Q: What is the target?

A: It is an mRNA interferase toxin of the RelE/StbE family, from a type II toxin-antitoxin system in the Patescibacteria group. The sequence may cover just one domain.

Q: What are the starting sequences, and where is the site?

A: The target is: MHLRTLTVRLKMSSIKSKRIEFTNLFNKQRDSAPLDVKIAFRDALELFLEHPTHAALRNHTLAGKYAGVHSIDVTADWRALYRKESEQIIFVALGTHAELYG

The binder, a nanobody, starts as: QVQLVESGGALVQPGGSLRLSCAASGFTVRTSIMRWYRQAPGKEREWVAGMYPHLNVTSYEDSVKGRFTISRDDARNTVYLQMNSLKPEDTAVYYCNVNLGGGYWGQGTQVTVSS

In silico complex, binder last:
């Protein structure tokens, strides 16, 4: 038997699992993004799930009008923004640095 | 038709080295997120290493960083895990994984580190 598909729960940070949610705005922004950005976000999200503090993500909390929001890098120019809550991570925006902060 | 076949697991002494292979078919490893996981007896499966090609990133669980290296051979459509300075706590079944809109796994290969 050489074909096997297994469903395995990922060990999220070894403490607890959180749901990943996307706002309607995020989904619209993702649907409108260039294909290479969509694929890069797939990679960024998958890395985030296993290693949210990995240096390549530059995961950090924003200040000011974005207080309580976190940013991760998707490409050199694109960022994904999320809020962290007790039982879920909610991605709220996807855009270029200029679009989100400019 | 997606298949992952791990090989290379063996019994080795502490301090030894092994290279695991994951032969893939039904998809191209070069552009896919490829990961290694391991599962020790009585424990949950844990992530070990990953390749994230569109980020141009490899990533490692803290306890293996510096000792293990994930790599691939695009021509052979194969992913590797080079494991150096092996310790008894590395004893586990090692699984290769790909995410293609759903998770696919190989059957696993047993690594045992014991004197």
């Amino acid at each position: 038997m050489h074909l096997r598909t297994l469903t395995v729960r990922l060990k999220m940070s070894s403490i607890k699992s959180k749901r990943i949610e996307f706002t309607n705005l995020f989904n619209k922004q993702r649907d409108s993004a260039p294909l290479d950005v969509k694929i890069a976000f797939r990679d960024a999200l998958e890395l985030f799930l296993e290693h949210p503090t990995h240096a390549a993500l530059r995961n950090h909390t924003l200040a000011g009008k974005y207080a309580g929001v976190h940013s991760i890098d998707v490409t050199a120019d694109w960022r994904a923004l999320y809020r962290k809550e007790s039982e879920q991570i909610i991605f709220v925006a996807l855009g270029t640095h200029a679009e989100l902060y400019g | 038709q997606v298949q992952l076949v791990e090989s290379g697991g063996a019994l080795v002494q502490p301090g030894g080295s092994l290279r695991l292979s994951c032969a893939a078919s039904g998809f191209t490893v070069r552009t896919s997120i490829m990961r290694w996981y391991r599962q020790a007896p009585g424990k949950e499966r844990e992530w070990v290493a990953g390749m994230y090609p569109h980020l141009n990133v490899t990533s490692y669980e803290d306890s293996v960083k510096g000792r293990f290296t994930i790599s691939r051979d695009d021509a052979r459509n194969t992913v590797y895990l080079q494991m150096n300075s092996l310790k008894p706590e590395d004893t586990a079944v090692y699984y290769c994984n790909v995410n293609l809109g759903g998770g696919y796994w190989g059957q696993g290969t047993q690594v045992t580190v014991s004197s």

Numbering is sequential along each chain and follows no antibody scheme. The site is mainly a helical face of the target, running from Ile39 to Glu50, with His51 and His54 in the adjoining loop. All structures and binding effects here are inferred by computation rather than observed.

Q: How does the starting binder sit there?

A: Its CDR1 places Ile33 against target Arg42, Asp43 and Glu46, while Arg35 forms a salt bridge with Glu46. In CDR2, binder Tyr52, His54, Leu55 and Val57 cover the helix from Ile39 to Leu47. Framework Tyr37 hydrogen-bonds to target Glu50, and CDR3 Asn99 to Glu46. This is the first working design, replaced whenever a variant improves on it.

Q: Does the I33L, S59L variant enhance binding?

A: No, predicted binding falls sharply, and no reliable pose emerges. Binder Ser59, in CDR2, hydrogen-bonds to target His51. Leucine cannot make that bond and may crowd the loop, though the reshaped side chain at 33 could also contribute.

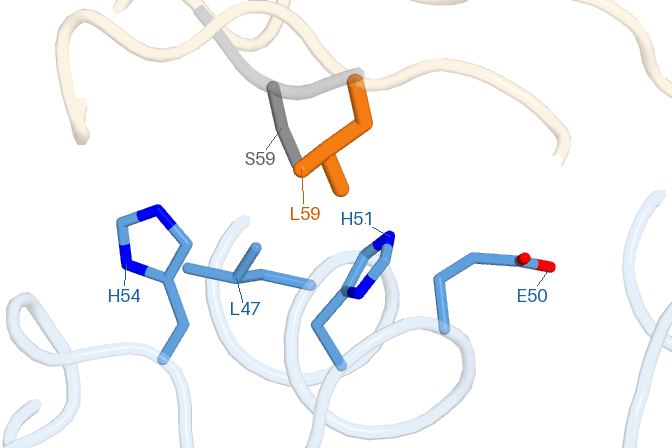
S59L near target Leu47, Glu50, His51 and His54, with the old side chain gray, the new one orange and target residues blue. These views use one predicted model apiece and draw its polar contacts as dashes; only those that persist from model to model count as bonds in the text.

Q: What is the expected effect of I33L with Y104D?

A: It is expected to diminish binding. Binder Leu33 keeps target Asp43 and Glu46 but loses Arg42. Binder Arg35 gains a salt bridge to Glu50, but its hydrogen bond to the Glu46 backbone goes, as does Tyr37's to Glu50. CDR3 position 104 has no steady contact either way, so the branching at 33 is the likelier cause.

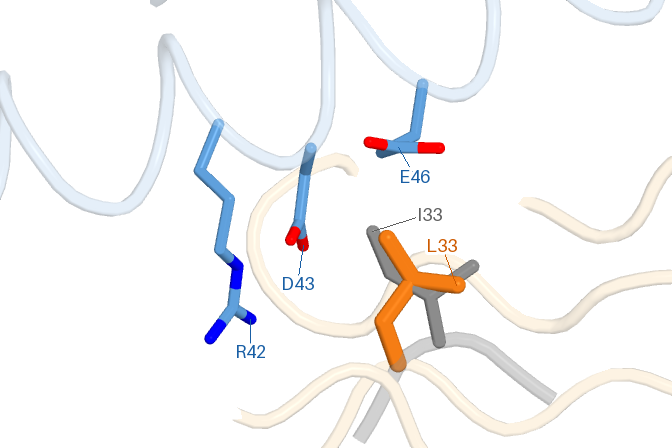
I33L beside target Arg42, Asp43 and Glu46.

Q: Does Y52H with L55F bind more tightly or more loosely than the working design?

A: Neither; it is predicted to bind about as well. Binder His52 keeps the tyrosine's packing on target Asp43, Glu46 and Leu47 and adds hydrogen bonds to Asp43 and Glu50. Phe55 extends to target Ala56, Leu57 and Val74. But the pose shifts, and binder Tyr37 and Ser59 lose their hydrogen bonds, perhaps cancelling the gains. The starting design stays.

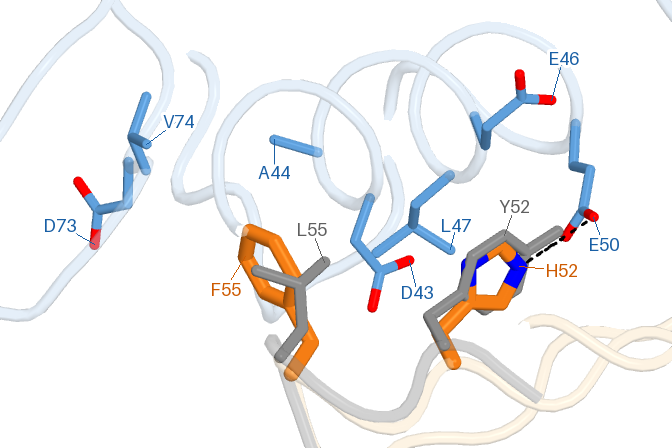
Y52H and L55F among target Asp43, Ala44, Glu46, Leu47, Glu50 and Val74.

Q: Does I33F with H54V improve binding?

A: No, it is predicted to be far weaker, with no dependable placement. Binder His54 normally lies against target Ile39 and Asp43, bonding to Asp43 through its backbone. Valine might distort that backbone, or phenylalanine might be too bulky at 33.

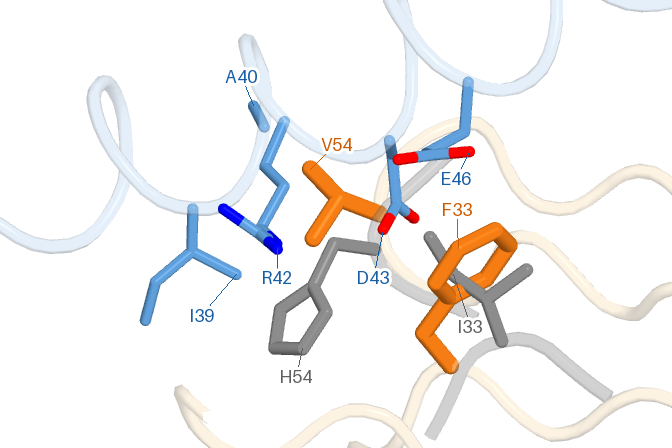
I33F and H54V by target Ile39, Ala40, Arg42, Asp43 and Glu46.

Q: What should L55V with S59T do?

A: It should diminish binding. The shorter binder Val55 still touches target Asp43 and Ala44 but no longer reaches Leu47, probably giving up useful hydrophobic burial. Thr59 rests on target His51 without serine's hydrogen bond. The pose also moves, breaking Tyr37's bond to Glu50 and Arg35's to the Glu46 backbone.

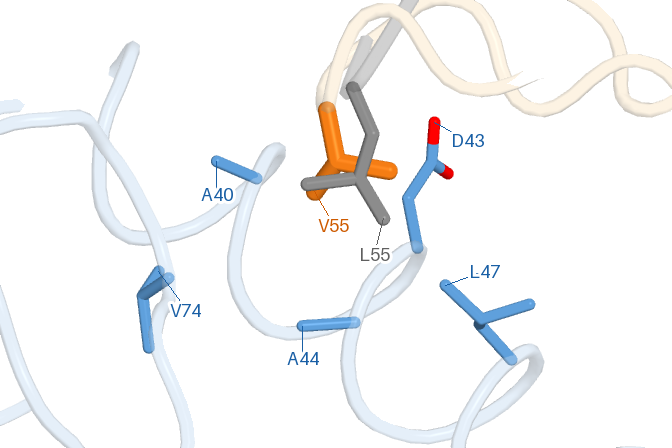
L55V facing target Ala40, Asp43, Ala44, Leu47 and Val74.

Q: Is L55Q with S59M tighter or looser?

A: Much looser, by prediction, and its position on the target is uncertain. Glutamine would put a polar amide against nonpolar target Ala44 and Leu47, while methionine replaces the small hydroxyl that bonds to His51. Either could be costly.

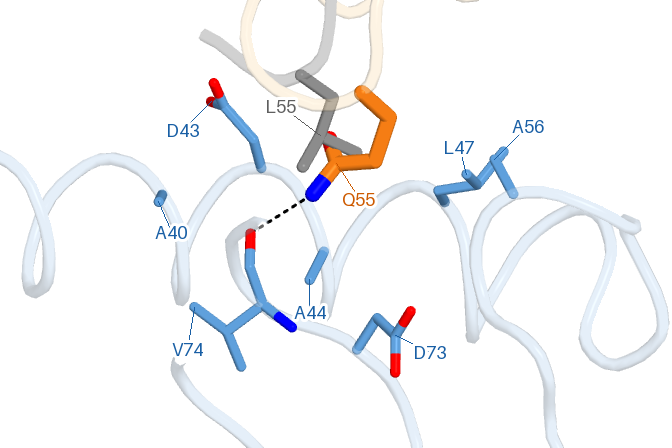
L55Q near target Ala40, Asp43, Ala44, Leu47 and Val74.

Q: Does Y52I with L55F enhance binding?

A: No, predicted binding drops steeply, without a trustworthy pose. The same Phe55 is tolerated alongside His52, which points to Ile52. A flat ring with a polar group seems to suit target Asp43, Glu46 and Leu47 better than a branched hydrocarbon.

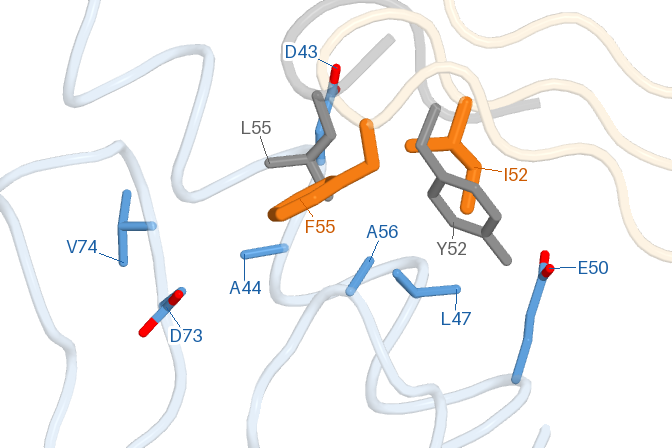
Y52I and L55F around target Asp43, Ala44, Leu47, Glu50 and Val74.

Q: What is expected from L55I with G103Y?

A: It is expected to enhance binding, and both mutations enter the working design. Binder Ile55 retains target Asp43, Ala44 and Leu47 and adds Ala40, apparently fitting this hydrophobic patch more fully. In CDR3, Tyr103 grazes target Glu46 and Glu50, where glycine makes no steady contact. Neither mutation can be credited alone.

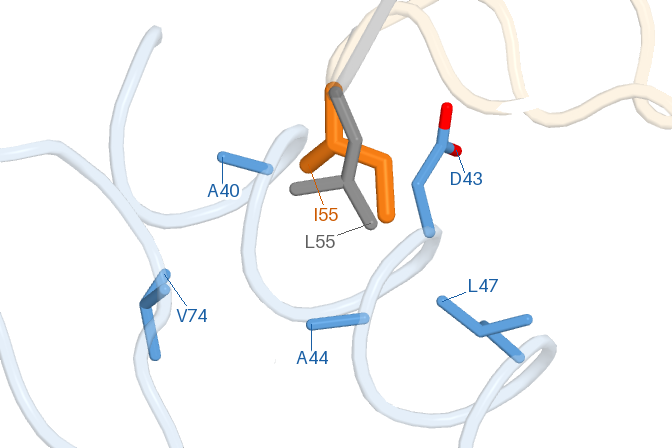
L55I against target Ala40, Asp43, Ala44, Leu47 and Val74.

Q: Does I33K with Y103W bind more tightly or more loosely than that design?

A: Far more loosely, in the prediction. Binder Lys33 forms salt bridges with target Asp43 and Glu46 but leaves Arg42, and Trp103 finds no steady contact. The pose shifts, and although new hydrogen bonds appear, Arg35 and Tyr37 lose their hold on target Glu50. Matching charges apparently cannot make up for the disturbed fit.

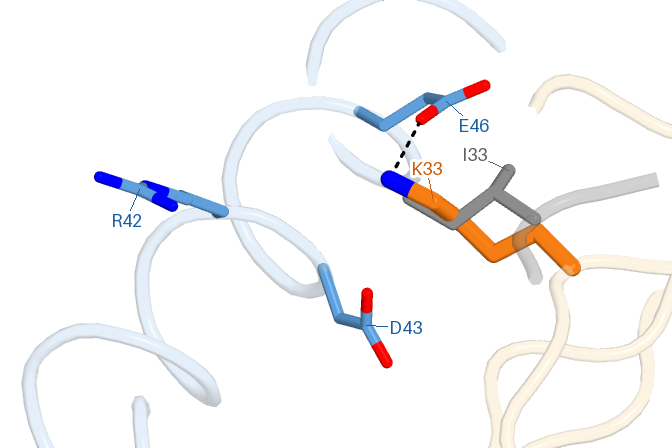
I33K beside target Arg42, Asp43 and Glu46.

Q: Does Y52W with Y103V strengthen binding?

A: No, it is predicted to weaken it greatly. Binder Trp52 keeps the tyrosine's partners and reaches target His51, while Val103 makes no lasting contact. The binder moves, and framework Tyr37 and Trp47 lose their bond and packing to target Glu50. The larger ring may be pushing it out of position.

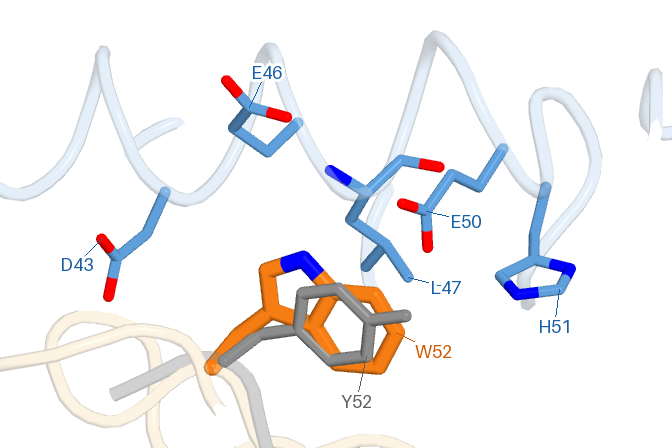
Y52W near target Asp43, Glu46, Leu47, Glu50 and His51, with the old binder overlaid on the new pose.

Q: What is the expected effect of T31P with R35E?

A: Diminished binding is expected, in a different pose. Binder Glu35 abandons target Glu46 and Glu50 to hydrogen-bond with Asn24. CDR1 position 31 trades a faint contact with target Arg42 for one with Arg83. Repulsion between Glu35 and the target's glutamates plausibly drives the move.

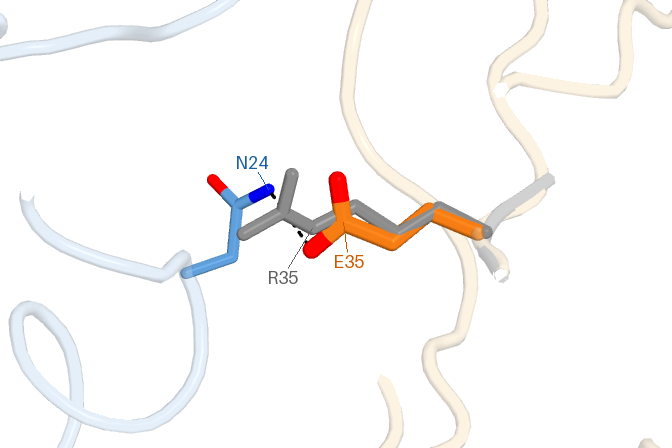
R35E by target Asn24, with the old binder overlaid on the new pose.

Q: Is R35S with P53L tighter or looser?

A: It is modelled as much looser, with no convincing pose. Serine at binder 35 has neither the reach nor the charge to pair with target Glu46. Binder Pro53 only brushes Asp43, but replacing it could also alter the shape of CDR2.

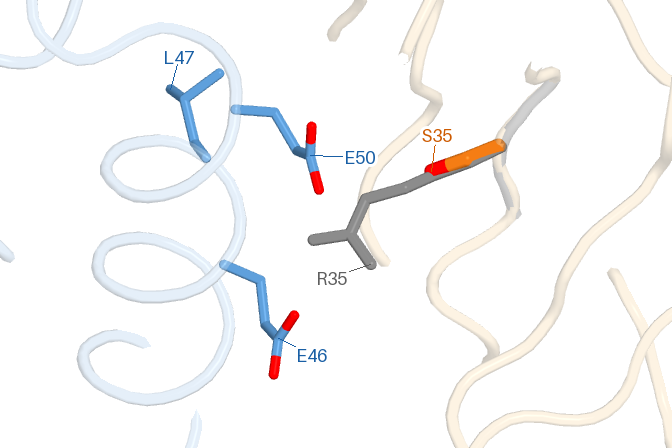
R35S near target Glu46, Leu47 and Glu50, with the variant overlaid on the earlier design's pose.

Q: Does T31V with Y52M enhance binding?

A: No, a large loss is predicted, and the placement is unreliable. Binder Thr31 makes only slight contact with target Arg42, so suspicion falls more on Met52, which replaces a rigid ring with a flexible chain.

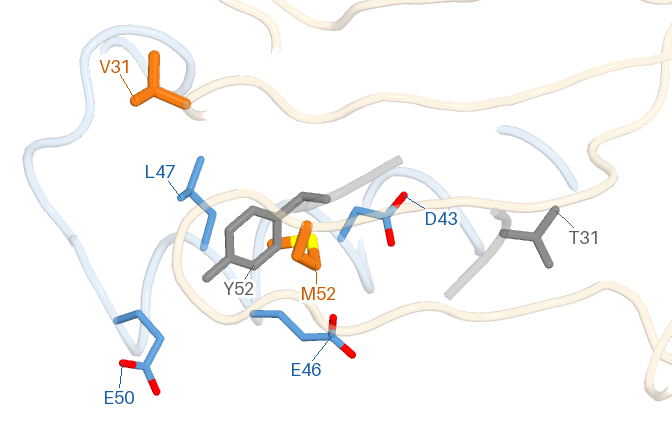
T31V and Y52M, with target Asp43, Glu46, Leu47 and Glu50.

Q: What should H54A with S59A do?

A: It should enhance binding greatly, and both mutations are carried forward. Binder Ala54 gives up a hydrogen bond that histidine makes to target Arg42 in the working design, but keeps the packing on Ile39 and Asp43 and the backbone bond to Asp43. Ala59 loses the His51 bond and lightly touches target Leu47 and His54. The contacts do not explain the gain; perhaps small side chains let CDR2 settle more comfortably.

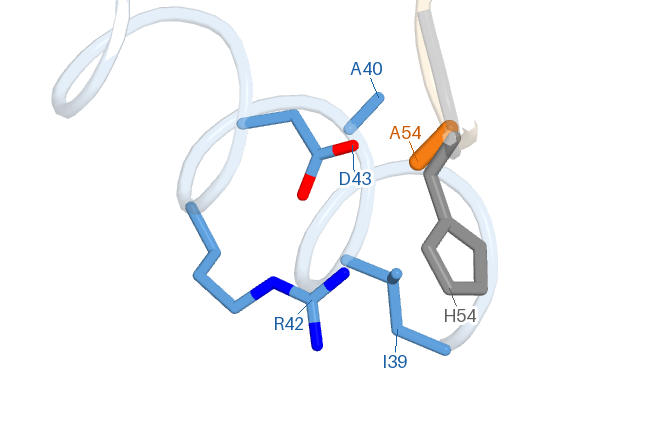
H54A against target Ile39, Ala40, Arg42 and Asp43.

Q: Does I33P with Y52L bind more tightly or more loosely than this design?

A: Far more loosely, as computed, with no clear pose. Both mutations replace binder side chains that rest on target Asp43 and Glu46. Proline may also disturb the CDR1 backbone, and leucine lacks tyrosine's ring and hydroxyl.

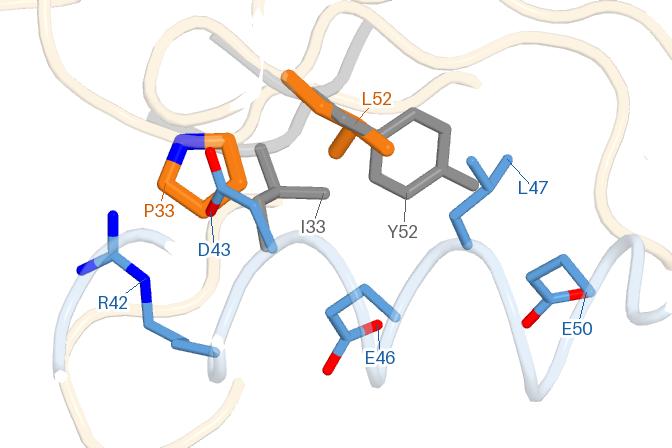
I33P and Y52L near target Arg42, Asp43, Glu46, Leu47 and Glu50.

Q: Does Y52R with T58L improve binding?

A: No, predicted binding is much poorer and the pose doubtful. Arginine might seem suited to the target's acidic residues, but it probably cannot reproduce the ring's packing there. Binder Thr58, in CDR2, just skims target His54, and its part in the loss is unclear.

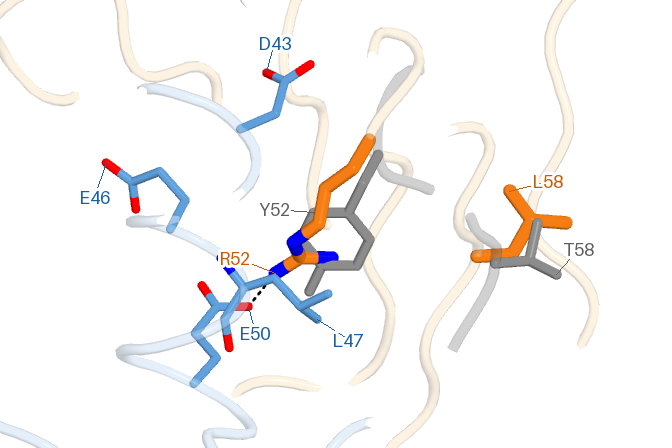
Y52R and T58L, with target Asp43, Glu46, Leu47 and Glu50.

Q: What is expected from I55V with V57E?

A: It is expected to diminish binding greatly. Binder Val55 again falls short of target Leu47. Glu57 keeps Leu47 and adds target His54 and Ala56, but brings a charge against a largely nonpolar surface, which is probably unfavorable. Some contacts form elsewhere, while binder Tyr103 loses a hydrogen bond it makes to Glu46 in the working design.

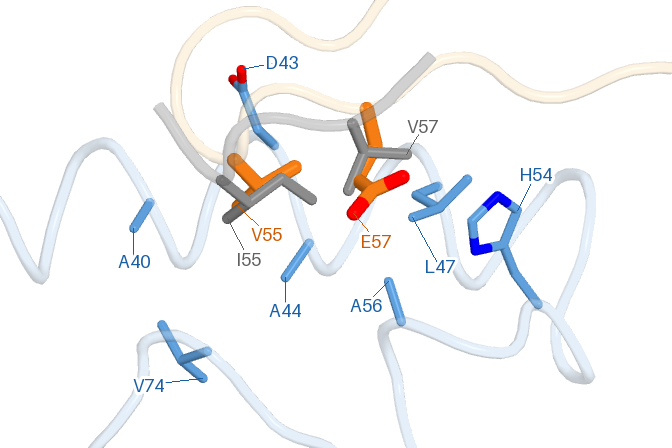
I55V and V57E among target Ala40, Asp43, Ala44, Leu47, His54 and Ala56.

Q: Is R35K with N99H tighter or looser?

A: It is predicted to bind more tightly, and becomes the working design. Binder Lys35 gives up arginine's backbone bond and packing on target Glu46 but forms salt bridges with both Glu46 and Glu50. His99 replaces asparagine's hydrogen bond to Glu46 with packing, and Tyr103 now packs there too. Bridging both glutamates may help, though the mutations' effects cannot be separated.

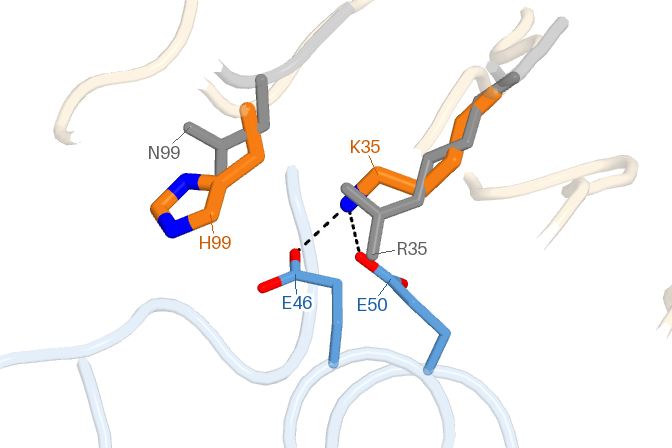
R35K and N99H beside target Glu46 and Glu50.

Q: Which design is best overall?

A: The one carrying R35K, H54A, L55I, S59A, N99H and G103Y. It is predicted to bind far better than the start, with a confidently modelled interface.

Its sequence is: QVQLVESGGALVQPGGSLRLSCAASGFTVRTSIMKWYRQAPGKEREWVAGMYPAINVTAYEDSVKGRFTISRDDARNTVYLQMNSLKPEDTAVYYCNVHLGGYYWGQGTQVTVSS

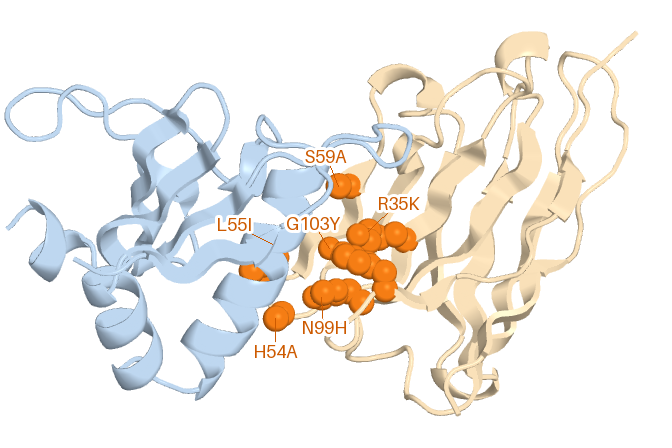
The whole final complex, with the target pale blue, the binder pale orange and side chains that differ from the start as orange spheres.

Q: What does this target want from a binder?

A: The predictions favor a positive charge at binder 35, ideally lysine, facing target Glu46 and Glu50, with His99 and Tyr103 against Glu46 and Tyr37 bonded to Glu50. Along the helix they favor isoleucine at 33, a modest polar ring such as tyrosine at 52, a hydrophobic side chain at 55 long enough to reach Leu47, and valine at 57. Small alanines suit 54 and 59. The framework also contributes, with Trp47 on target Glu50 and His51, Asp62 bonded to His51, and Glu44, Arg45 and Trp105 meeting the loop from Met12 to Ser14.

They disfavor replacing Ile33, removing the charge at 35, using tryptophan or a non-aromatic residue at 52, shortening 55 or making it polar, placing an acid at 57, and enlarging 59. Because the mutations come in pairs, these preferences are inferences, firmest where several designs agree.